Substitutions in an antibody Fv against an HTH cro/C1-type domain-containing protein

The target is an HTH cro/C1-type domain-containing protein.

Target sequence: MDIIKVTNLQKGDFVYLIKNKVKQFRVVRDITQEQLASSVQITRQSLIAIEKNKYNPSLELALKLCEFFNCKVEDLFQLDKTGEEKE

Starting antibody Fv, numbered sequentially along each chain: VH: EVQLVQSGAEVKKPGSSVKVSCKASGGILRNLALSWVRQAPGQGLEWMGGIVLILDMTNYAQKFQGRVTITADESTSTAYMELSSLRSEDTAVYYCARLSGFNPNDGKKGGSWGQGTLVTVSS VL: NFMLTQPHSVSESPGKTVTISCTRSSGRIKPEYLYWYQQRPGSAPTTVIYRGNKRPSGVPDRFSGSIDSSSNSASLTISGLKTEDEADYYCQSEENTNTFVVFGGGTKLTVL

Folding the sequences together gives this model.
């Protein structure tokens, strides 16, 4: 049975997003967006976009954030499997 | 700066429960990592557990699992710690605290402690 | 889980220097999660060192902190000892971002 061609990709209905808790982890530590962005060597604008779930970080950036927060990737990032039909 | 003000001293009988309150001001309770720490007379500091509302986390030290319940009421900016099945060895000062200094640009203290609540358990 | 081990007591004369150790039993000691508290009798603890070696505003510069990775330990050093430094001192750390907290057993500093 070759289901890969039929069931894995549906045109136009799904956008997989990465949900993250970067803002929540940052807020609990009481640090600014600028301080966090500086620590992981990105712009504040890029961090804001990540916190708003508007931009998926690279794997390298995701790992830097997890190292900064001393947490596992799955504590900070989850694949949004309910992200059907979004912009 | 976050300030933590606790409820007053209590005298309890063995087998009863105590619920200590901790009112936070100068910050939004939802954004704080709050811990409960106790200190028996002449003894060291002992972490009991903590709550982090924004992360939907409540964690307890293994020693207190099953006897301690930590809750929060955002409308009153107040956290609570309830300890059940009290024994004489539970006589201690109970602190709420914002530990570990989660604010790196707060070079003053790195966290804040409530004033402590003496709970005396006597038969 | 891990433990933080401190000496039970230390003593030294006014004007001298004392060092209080804090050794982590398992896992790497991380300066970013290592804190020192001072507690005088009848009072809540106050922070004297955060993130391994930083002083809060209002803490004298004779208080300093350091990390020794080879022994997996932290140290609180108090130079120019004053009688008001007589207190209990606790190190504190956490395992991860889940707010689990570990205290050392505490060290009573006597200034003679």
């Amino acid at each position: 049975m070759d289901i890969i061609k039929v069931t894995n990709l549906q045109k136009g209905d799904f956008v997989y997003l990465i949900k993250n808790k970067v803002k929540q982890f940052r807020v609990v530590r009481d640090i600014t967006q600028e301080q966090l962005a500086s620590s992981v060597q990105i712009t504040r604008q890029s961090l804001i976009a990540i916190e708003k779930n508007k931009y998926n970080p690279s794997l390298e950036l995701a790992l830097k954030l997890c190292e900064f927060f001393n947490c596992k990737v799955e504590d900070l990032f989850q694949l949004d499997k309910t992200g059907e039909e979004k912009e | 700066e976050v300030q933590l003000v606790q409820s007053g001293a209590e005298v309890k009988k063995p087998g009863s429960s105590v619920k200590v309150s901790c009112k936070a001001s100068g910050g939004i309770l939802r954004n704080l990592a709050l811990s409960w720490v106790r200190q028996a007379p002449g003894q060291g500091l002992e972490w009991m557990g903590g709550i982090v509302l924004i992360l939907d986390m409540t964690n307890y030290a293994q020693k207190f699992q099953g006897r301690v319940t930590i809750t929060a009421d955002e409308s009153t900016s107040t956290a609570y710690m309830e300890l059940s099945s009290l024994r004489s060895e539970d006589t201690a000062v109970y602190y709420c605290a914002r530990l570990s200094g989660f604010n790196p640009n707060d070079g003053k203290k790195g966290g804040s402690w409530g004033q402590g609540t003496l709970v005396t358990v006597s038969s | 889980n891990f433990m933080l081990t401190q000496p039970h007591s230390v003593s030294e004369s006014p004007g001298k220097t004392v060092t209080i150790s804090c050794t982590r039993s398992s896992g790497r000691i991380k300066p970013e999660y290592l804190y020192w508290y001072q507690q005088r009798p009848g009072s809540a603890p106050t922070t004297v060192i955060y993130r391994g070696n930083k002083r809060p505003s209002g803490v004298p510069d004779r208080f300093s902190g350091s990390i020794d990775s080879s022994s997996n330990s932290a140290s609180l050093t108090i130079s120019g000892l004053k009688t008001e430094d007589e207190a209990d001192y606790y190190c504190q750390s956490e395992e991860n971002t889940n707010t689990f907290v570990v205290f050392g057993g505490g060290t009573k500093l006597t200034v003679l």

Every structure here, and every gain, loss or lack of change, is computed rather than measured.

The first design makes heavy M57R + light T97S. Heavy M57 has no steady contact with the target, while light T97 rests against target F25. The design ranks higher than the start and becomes the running best. Heavy R57 only grazes target F25, whereas light S97 stays against that ring and adds a backbone-to-backbone hydrogen bond with target N70. Losing threonine's methyl group may let the loop settle closer, though either substitution could be responsible.

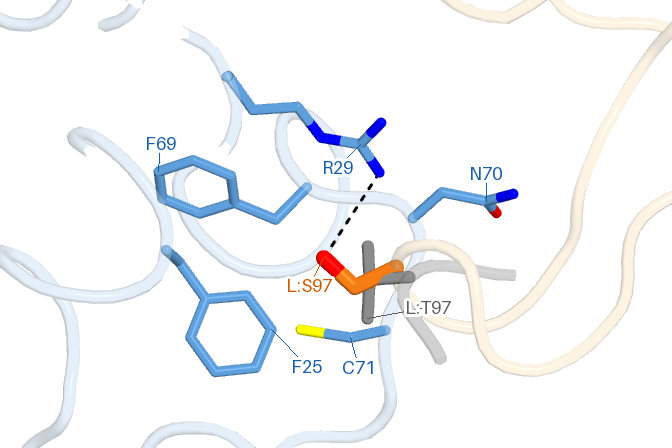
Light T97S near target F25 and N70, with the old side chain in gray, the new one in orange and target residues in blue. In every panel, a dashed line is a polar contact in that particular model; the discussion ignores those that don't recur across predictions.

Heavy N103V replaces a CDR-H3 asparagine that brushes target R29 and D30. Predicted binding is about the same, so the running best stands. The valine makes only marginal contact with target Q35, which suggests that neither side chain contributes much here.

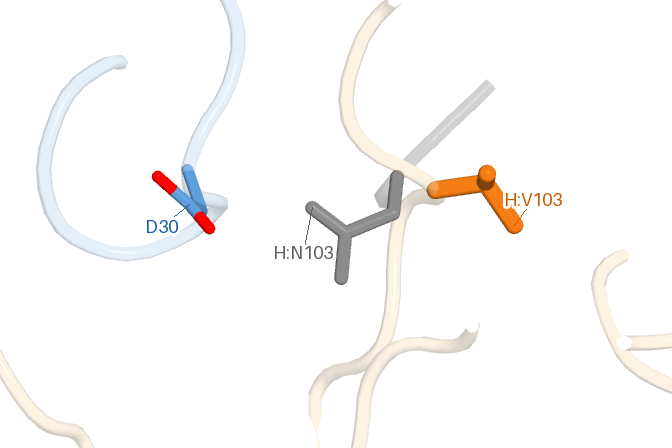
Heavy N103V beside target D30.

Heavy A33L enlarges a CDR-H1 alanine that scarcely reaches target V28. This design is predicted to bind more tightly and becomes the running best. The leucine packs against target V28, probably filling space that alanine leaves open and burying more nonpolar surface. As the only substitution, it earns the credit.

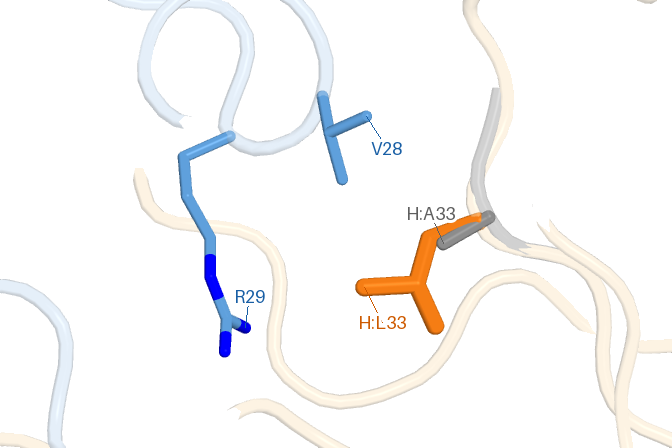
Heavy A33L with target V28 and R29.

Next comes heavy F102V + heavy D106H. Heavy F102 lies against target R29, I31 and F68, and heavy D106 has no steady partner. The design ranks far lower and is dropped. Heavy H106 forms a hydrogen bond with target D30, but heavy V102 hardly reaches target R29, and the backbone hydrogen bond between heavy S100 and that arginine disappears. The new polar contact seems a poor exchange for the broad surface of an aromatic ring.

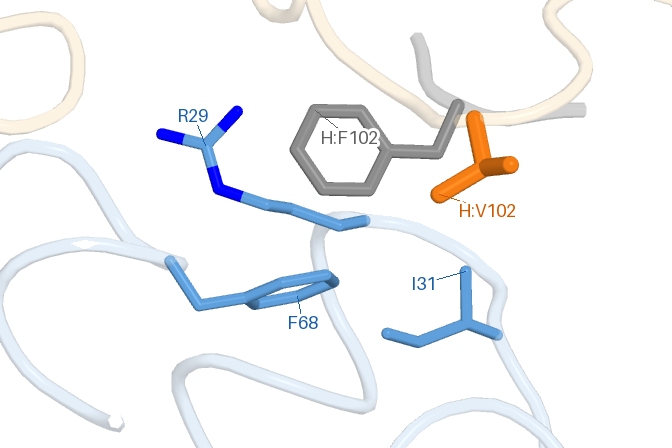
Heavy F102V with target R29, I31 and F68.

Heavy R57H + light E94R alters two charged residues. Heavy R57 grazes target F25, while light E94 makes a salt bridge with target R29 and a backbone hydrogen bond to target N70. The design is predicted to bind much more weakly and is discarded. Its pose is too uncertain for new contacts to be read. Repulsion between light R94 and target R29 is plausible, but the heavy substitution may also contribute.

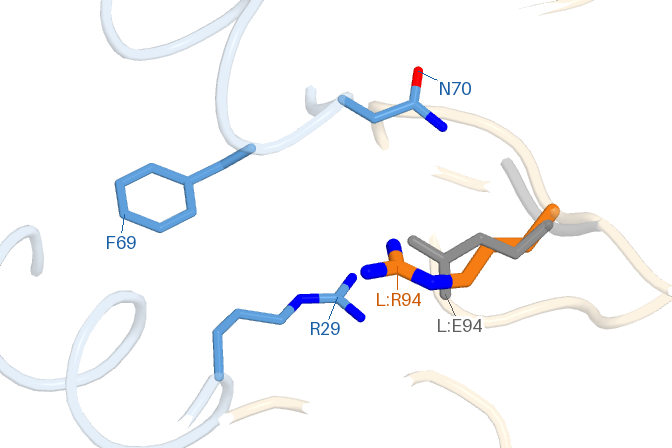
Light E94R laid onto the earlier design's pose, with target R29, F69 and N70.

In heavy L33G + light S97D, the old leucine packs against target V28, and the old serine touches target F25 and C71 while bonding to the backbone of target N70. The pair ranks far below the running best and is not kept. Heavy G33 has little contact with target V28, and light D97 retains only the packing against target F25. Glycine presumably reopens the space that leucine fills, although its cost cannot be separated from that of the aspartate.

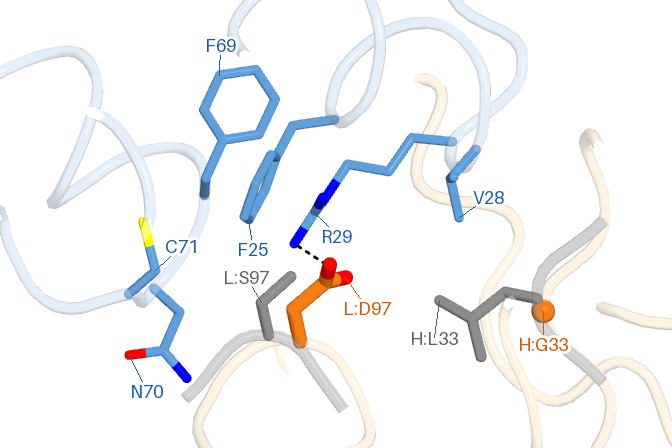
Light S97D and heavy L33G with target F25, V28, N70 and C71.

Heavy F102T + light R28N replaces the ring that meets target R29, I31 and F68, along with an arginine that only skims target E67. Predicted binding is much weaker, leaving the running best in place. Neither new residue holds a steady target contact, and heavy S100 again loses its hydrogen bond, though heavy R98 gains a salt bridge with target D30. Since light R28 touches so little, the missing ring is the likelier cause.

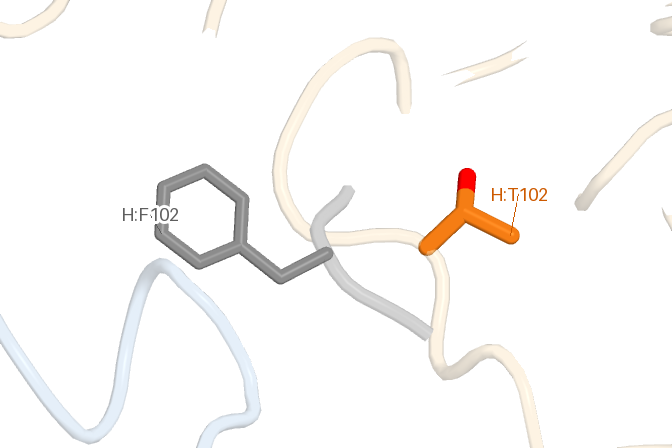
Heavy F102T, with the old binder laid onto the new pose.

Heavy L33S + heavy I54E puts polar side chains where nonpolar ones pack against target V28 and Q24, respectively. This design ranks much lower and is set aside. Heavy S33 only brushes target V28, while heavy E54 lies against both target Q24 and V28. Target V28 thus trades a hydrophobic neighbor for a charged one, which may have to shed water without finding an opposite charge.

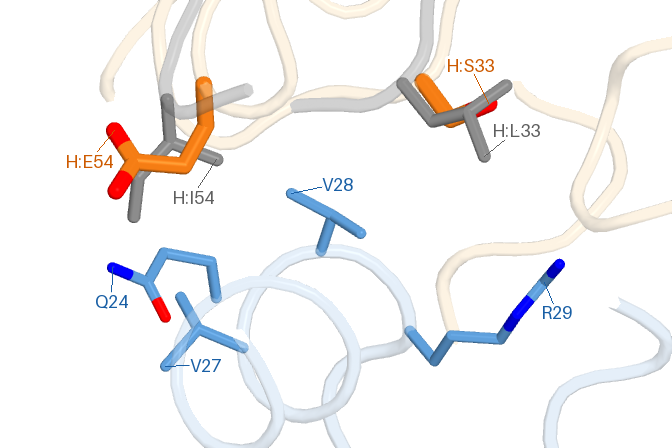
Heavy I54E and heavy L33S with target Q24, V27, V28 and R29.

The next design is heavy L99Y + light Y33S. Heavy L99 has no steady target contact, whereas light Y33 packs against target F68, F69 and N70 and hydrogen-bonds to their backbone. It is predicted to bind far more weakly, so neither substitution stays. Light S33 keeps only the packing against target N70, and heavy Y99 just reaches target V28. Serine has a hydroxyl too, but is probably too short to deliver it to the same backbone groups.

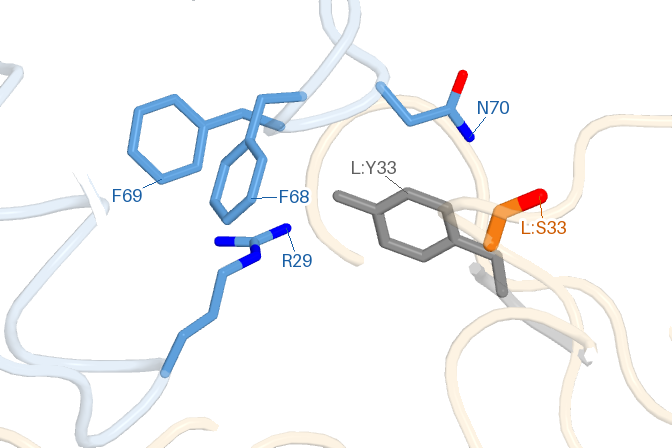
Light Y33S with target R29, F68, F69 and N70.

Heavy F102V now appears alone, replacing the phenylalanine that contacts target R29, I31 and F68. The design ranks far lower and is dropped. The valine retains just a glancing contact with target R29, and the heavy S100 hydrogen bond is lost. This substitution is therefore enough for a large predicted loss, apparently because the ring both covers target surface and holds the neighboring backbone in position.

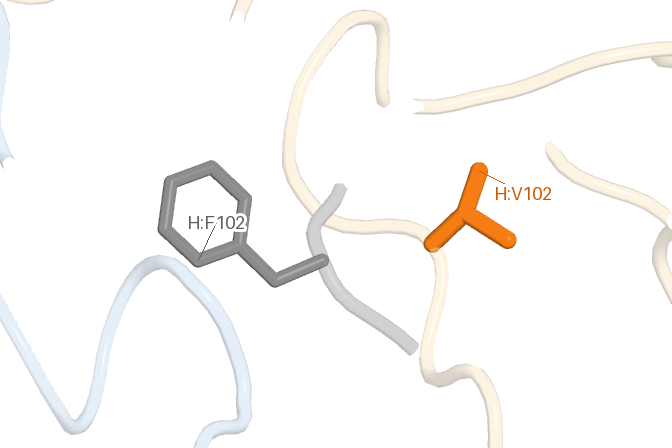
Heavy F102V, with the old binder laid onto the new pose.

Heavy N31L + heavy N103V replaces two asparagines, the first resting on target V27 and the second grazing target R29 and D30. The ranking is essentially unchanged, and the running best stays. Heavy L31 touches target V27 and V28 only lightly, while heavy V103 packs against target D30 and heavy L33 gains contact with target R29. Small gains and losses may cancel, or both positions may simply be tolerant.

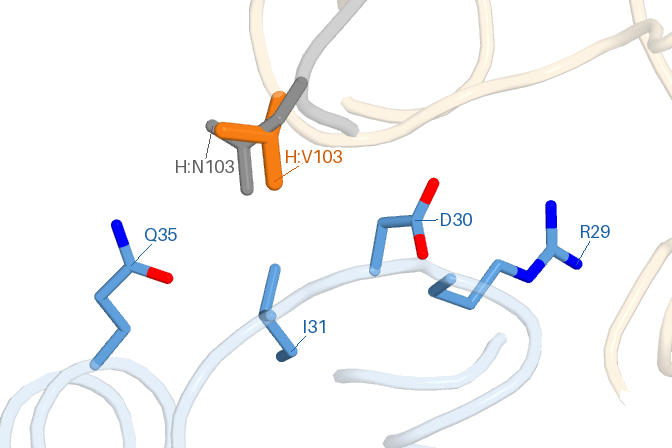
Heavy N103V with target R29, D30, I31 and Q35.

Heavy V52F + light Y33Q changes a valine that meets target V28 and the tyrosine that lies along target F68, F69 and N70. This pair is predicted to bind much more weakly and is not carried forward. No reliable pose emerges, so contacts cannot explain the result. Phenylalanine could crowd target V28, and flexible glutamine may fail to reproduce the tyrosine's flat packing surface.

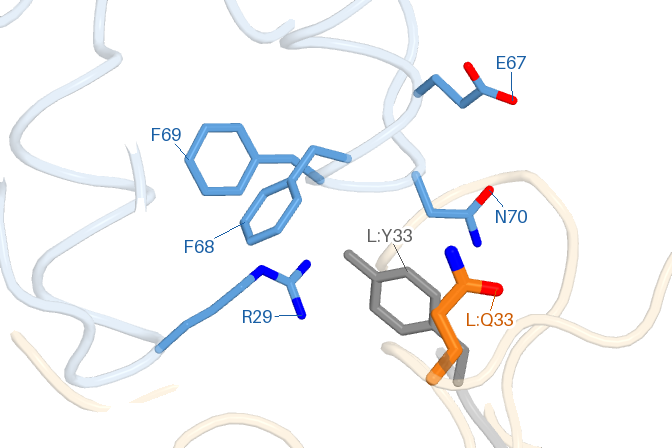
Light Y33Q with target R29, E67, F68, F69 and N70.

In heavy L55R + light E94Y, the old leucine sits against target K21, Q24 and F25, and the old glutamate pairs with target R29 and makes a backbone hydrogen bond to target N70. The design ranks far lower and is discarded. Again the binder cannot be placed with confidence. Tyrosine cannot form the salt bridge, and an arginine near target K21 would bring like charges together, so either could account for the drop.

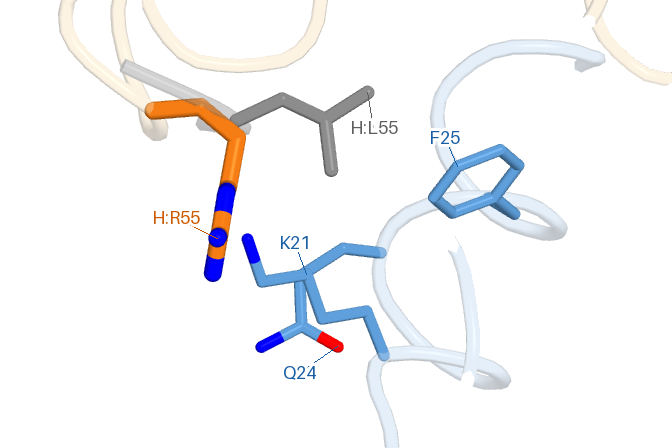
Heavy L55R laid onto the earlier design's pose, with target K21, Q24 and F25.

Light E95T + light N98V changes two CDR-L3 residues in faint contact with target N70 and R29, respectively. The design is predicted to bind more tightly and takes over as the running best. Light T95 makes a backbone hydrogen bond to target N70, light V98 packs against target F25 and D75, and heavy R57 gains a salt bridge with target D75. Meanwhile light N96 and S97 lose their backbone bonds to target N70, and light S97 leaves target F25. The loop seems to rearrange so that valine covers the aromatic ring, though neither substitution is tested alone.

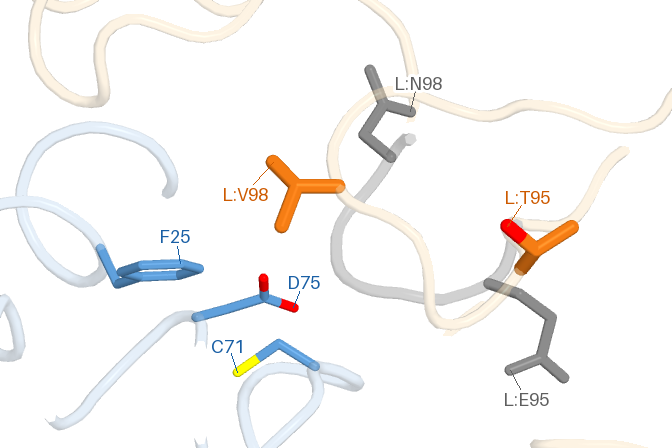
Light N98V and light E95T near target F25, C71 and D75, with the old binder laid onto the new pose.

Light E94G + light T95S shortens adjacent residues that both make backbone hydrogen bonds to target N70, the glutamate also pairing with target R29. It ranks far below the running best and is dropped. There is no trustworthy pose to inspect. The lost charge is a reasonable suspect, since arginine and tyrosine at light position 94 also accompany large losses, and glycine may loosen the loop as well.

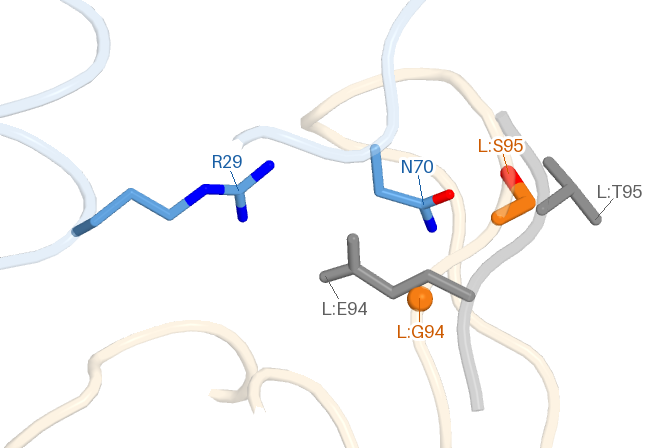
Light E94G and light T95S with target R29 and N70.

Heavy R57S + light Y33N replaces an arginine that pairs with target D75 while sitting near the like charge of target K21, and a tyrosine that packs against target R29, F69 and N70 and bonds to the backbone of target F68 and F69. Predicted binding is far weaker, and the running best holds. Heavy S57 has no steady contact, light N33 scarcely meets target N70, and heavy F102 loses target I31 and F68. Removing the salt bridge and the ring together appears to unsettle the wider interface.

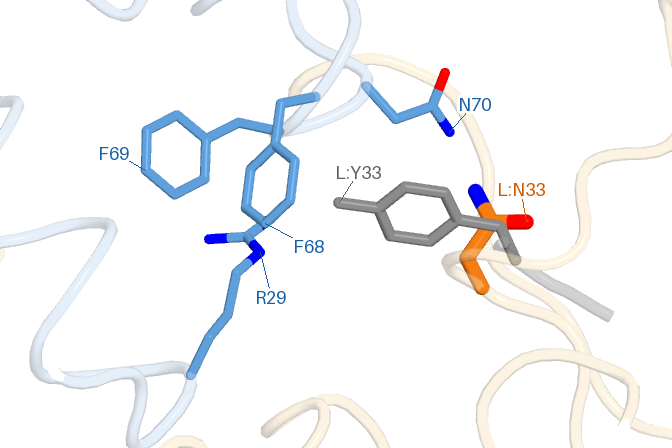
Light Y33N with target R29, F68, F69 and N70.

The best design overall carries heavy A33L + heavy M57R + light E95T + light T97S + light N98V. It ranks far higher than the start, and its interface is predicted with confidence.

Final sequence: VH: EVQLVQSGAEVKKPGSSVKVSCKASGGILRNLLLSWVRQAPGQGLEWMGGIVLILDRTNYAQKFQGRVTITADESTSTAYMELSSLRSEDTAVYYCARLSGFNPNDGKKGGSWGQGTLVTVSS VL: NFMLTQPHSVSESPGKTVTISCTRSSGRIKPEYLYWYQQRPGSAPTTVIYRGNKRPSGVPDRFSGSIDSSSNSASLTISGLKTEDEADYYCQSETNSVTFVVFGGGTKLTVL

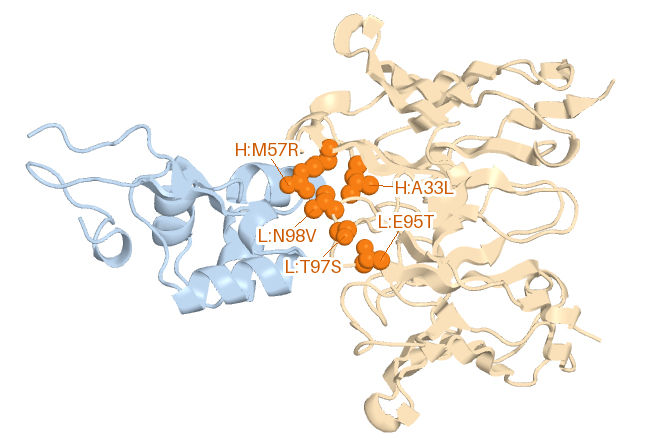
The whole final complex, with the target in pale blue, the binder in pale orange and side chains that differ from the start as orange spheres.

The predictions favor a binder that surrounds target R29 with two aromatic rings and an acid. Heavy F102 also reaches target I31 and F68, light Y33 bonds to the backbone of target F68 and F69, and light E94 supplies the opposite charge. The evidence is direct for heavy F102 and rests on paired substitutions for the other two.

Along the target helix bearing F25 and V28, the predictions favor nonpolar side chains, most clearly leucine at heavy position 33, alongside heavy V52, I54 and L55 and light V98. Backbone hydrogen bonds from CDR-L3 to target N70 and a salt bridge from heavy R57 to target D75 complete the modelled site, while heavy positions 31 and 103 tolerate the substitutions tried. The predictions argue against shrinking either ring, removing the negative charge beside target R29, or putting very small or charged residues into the heavy chain's nonpolar patch.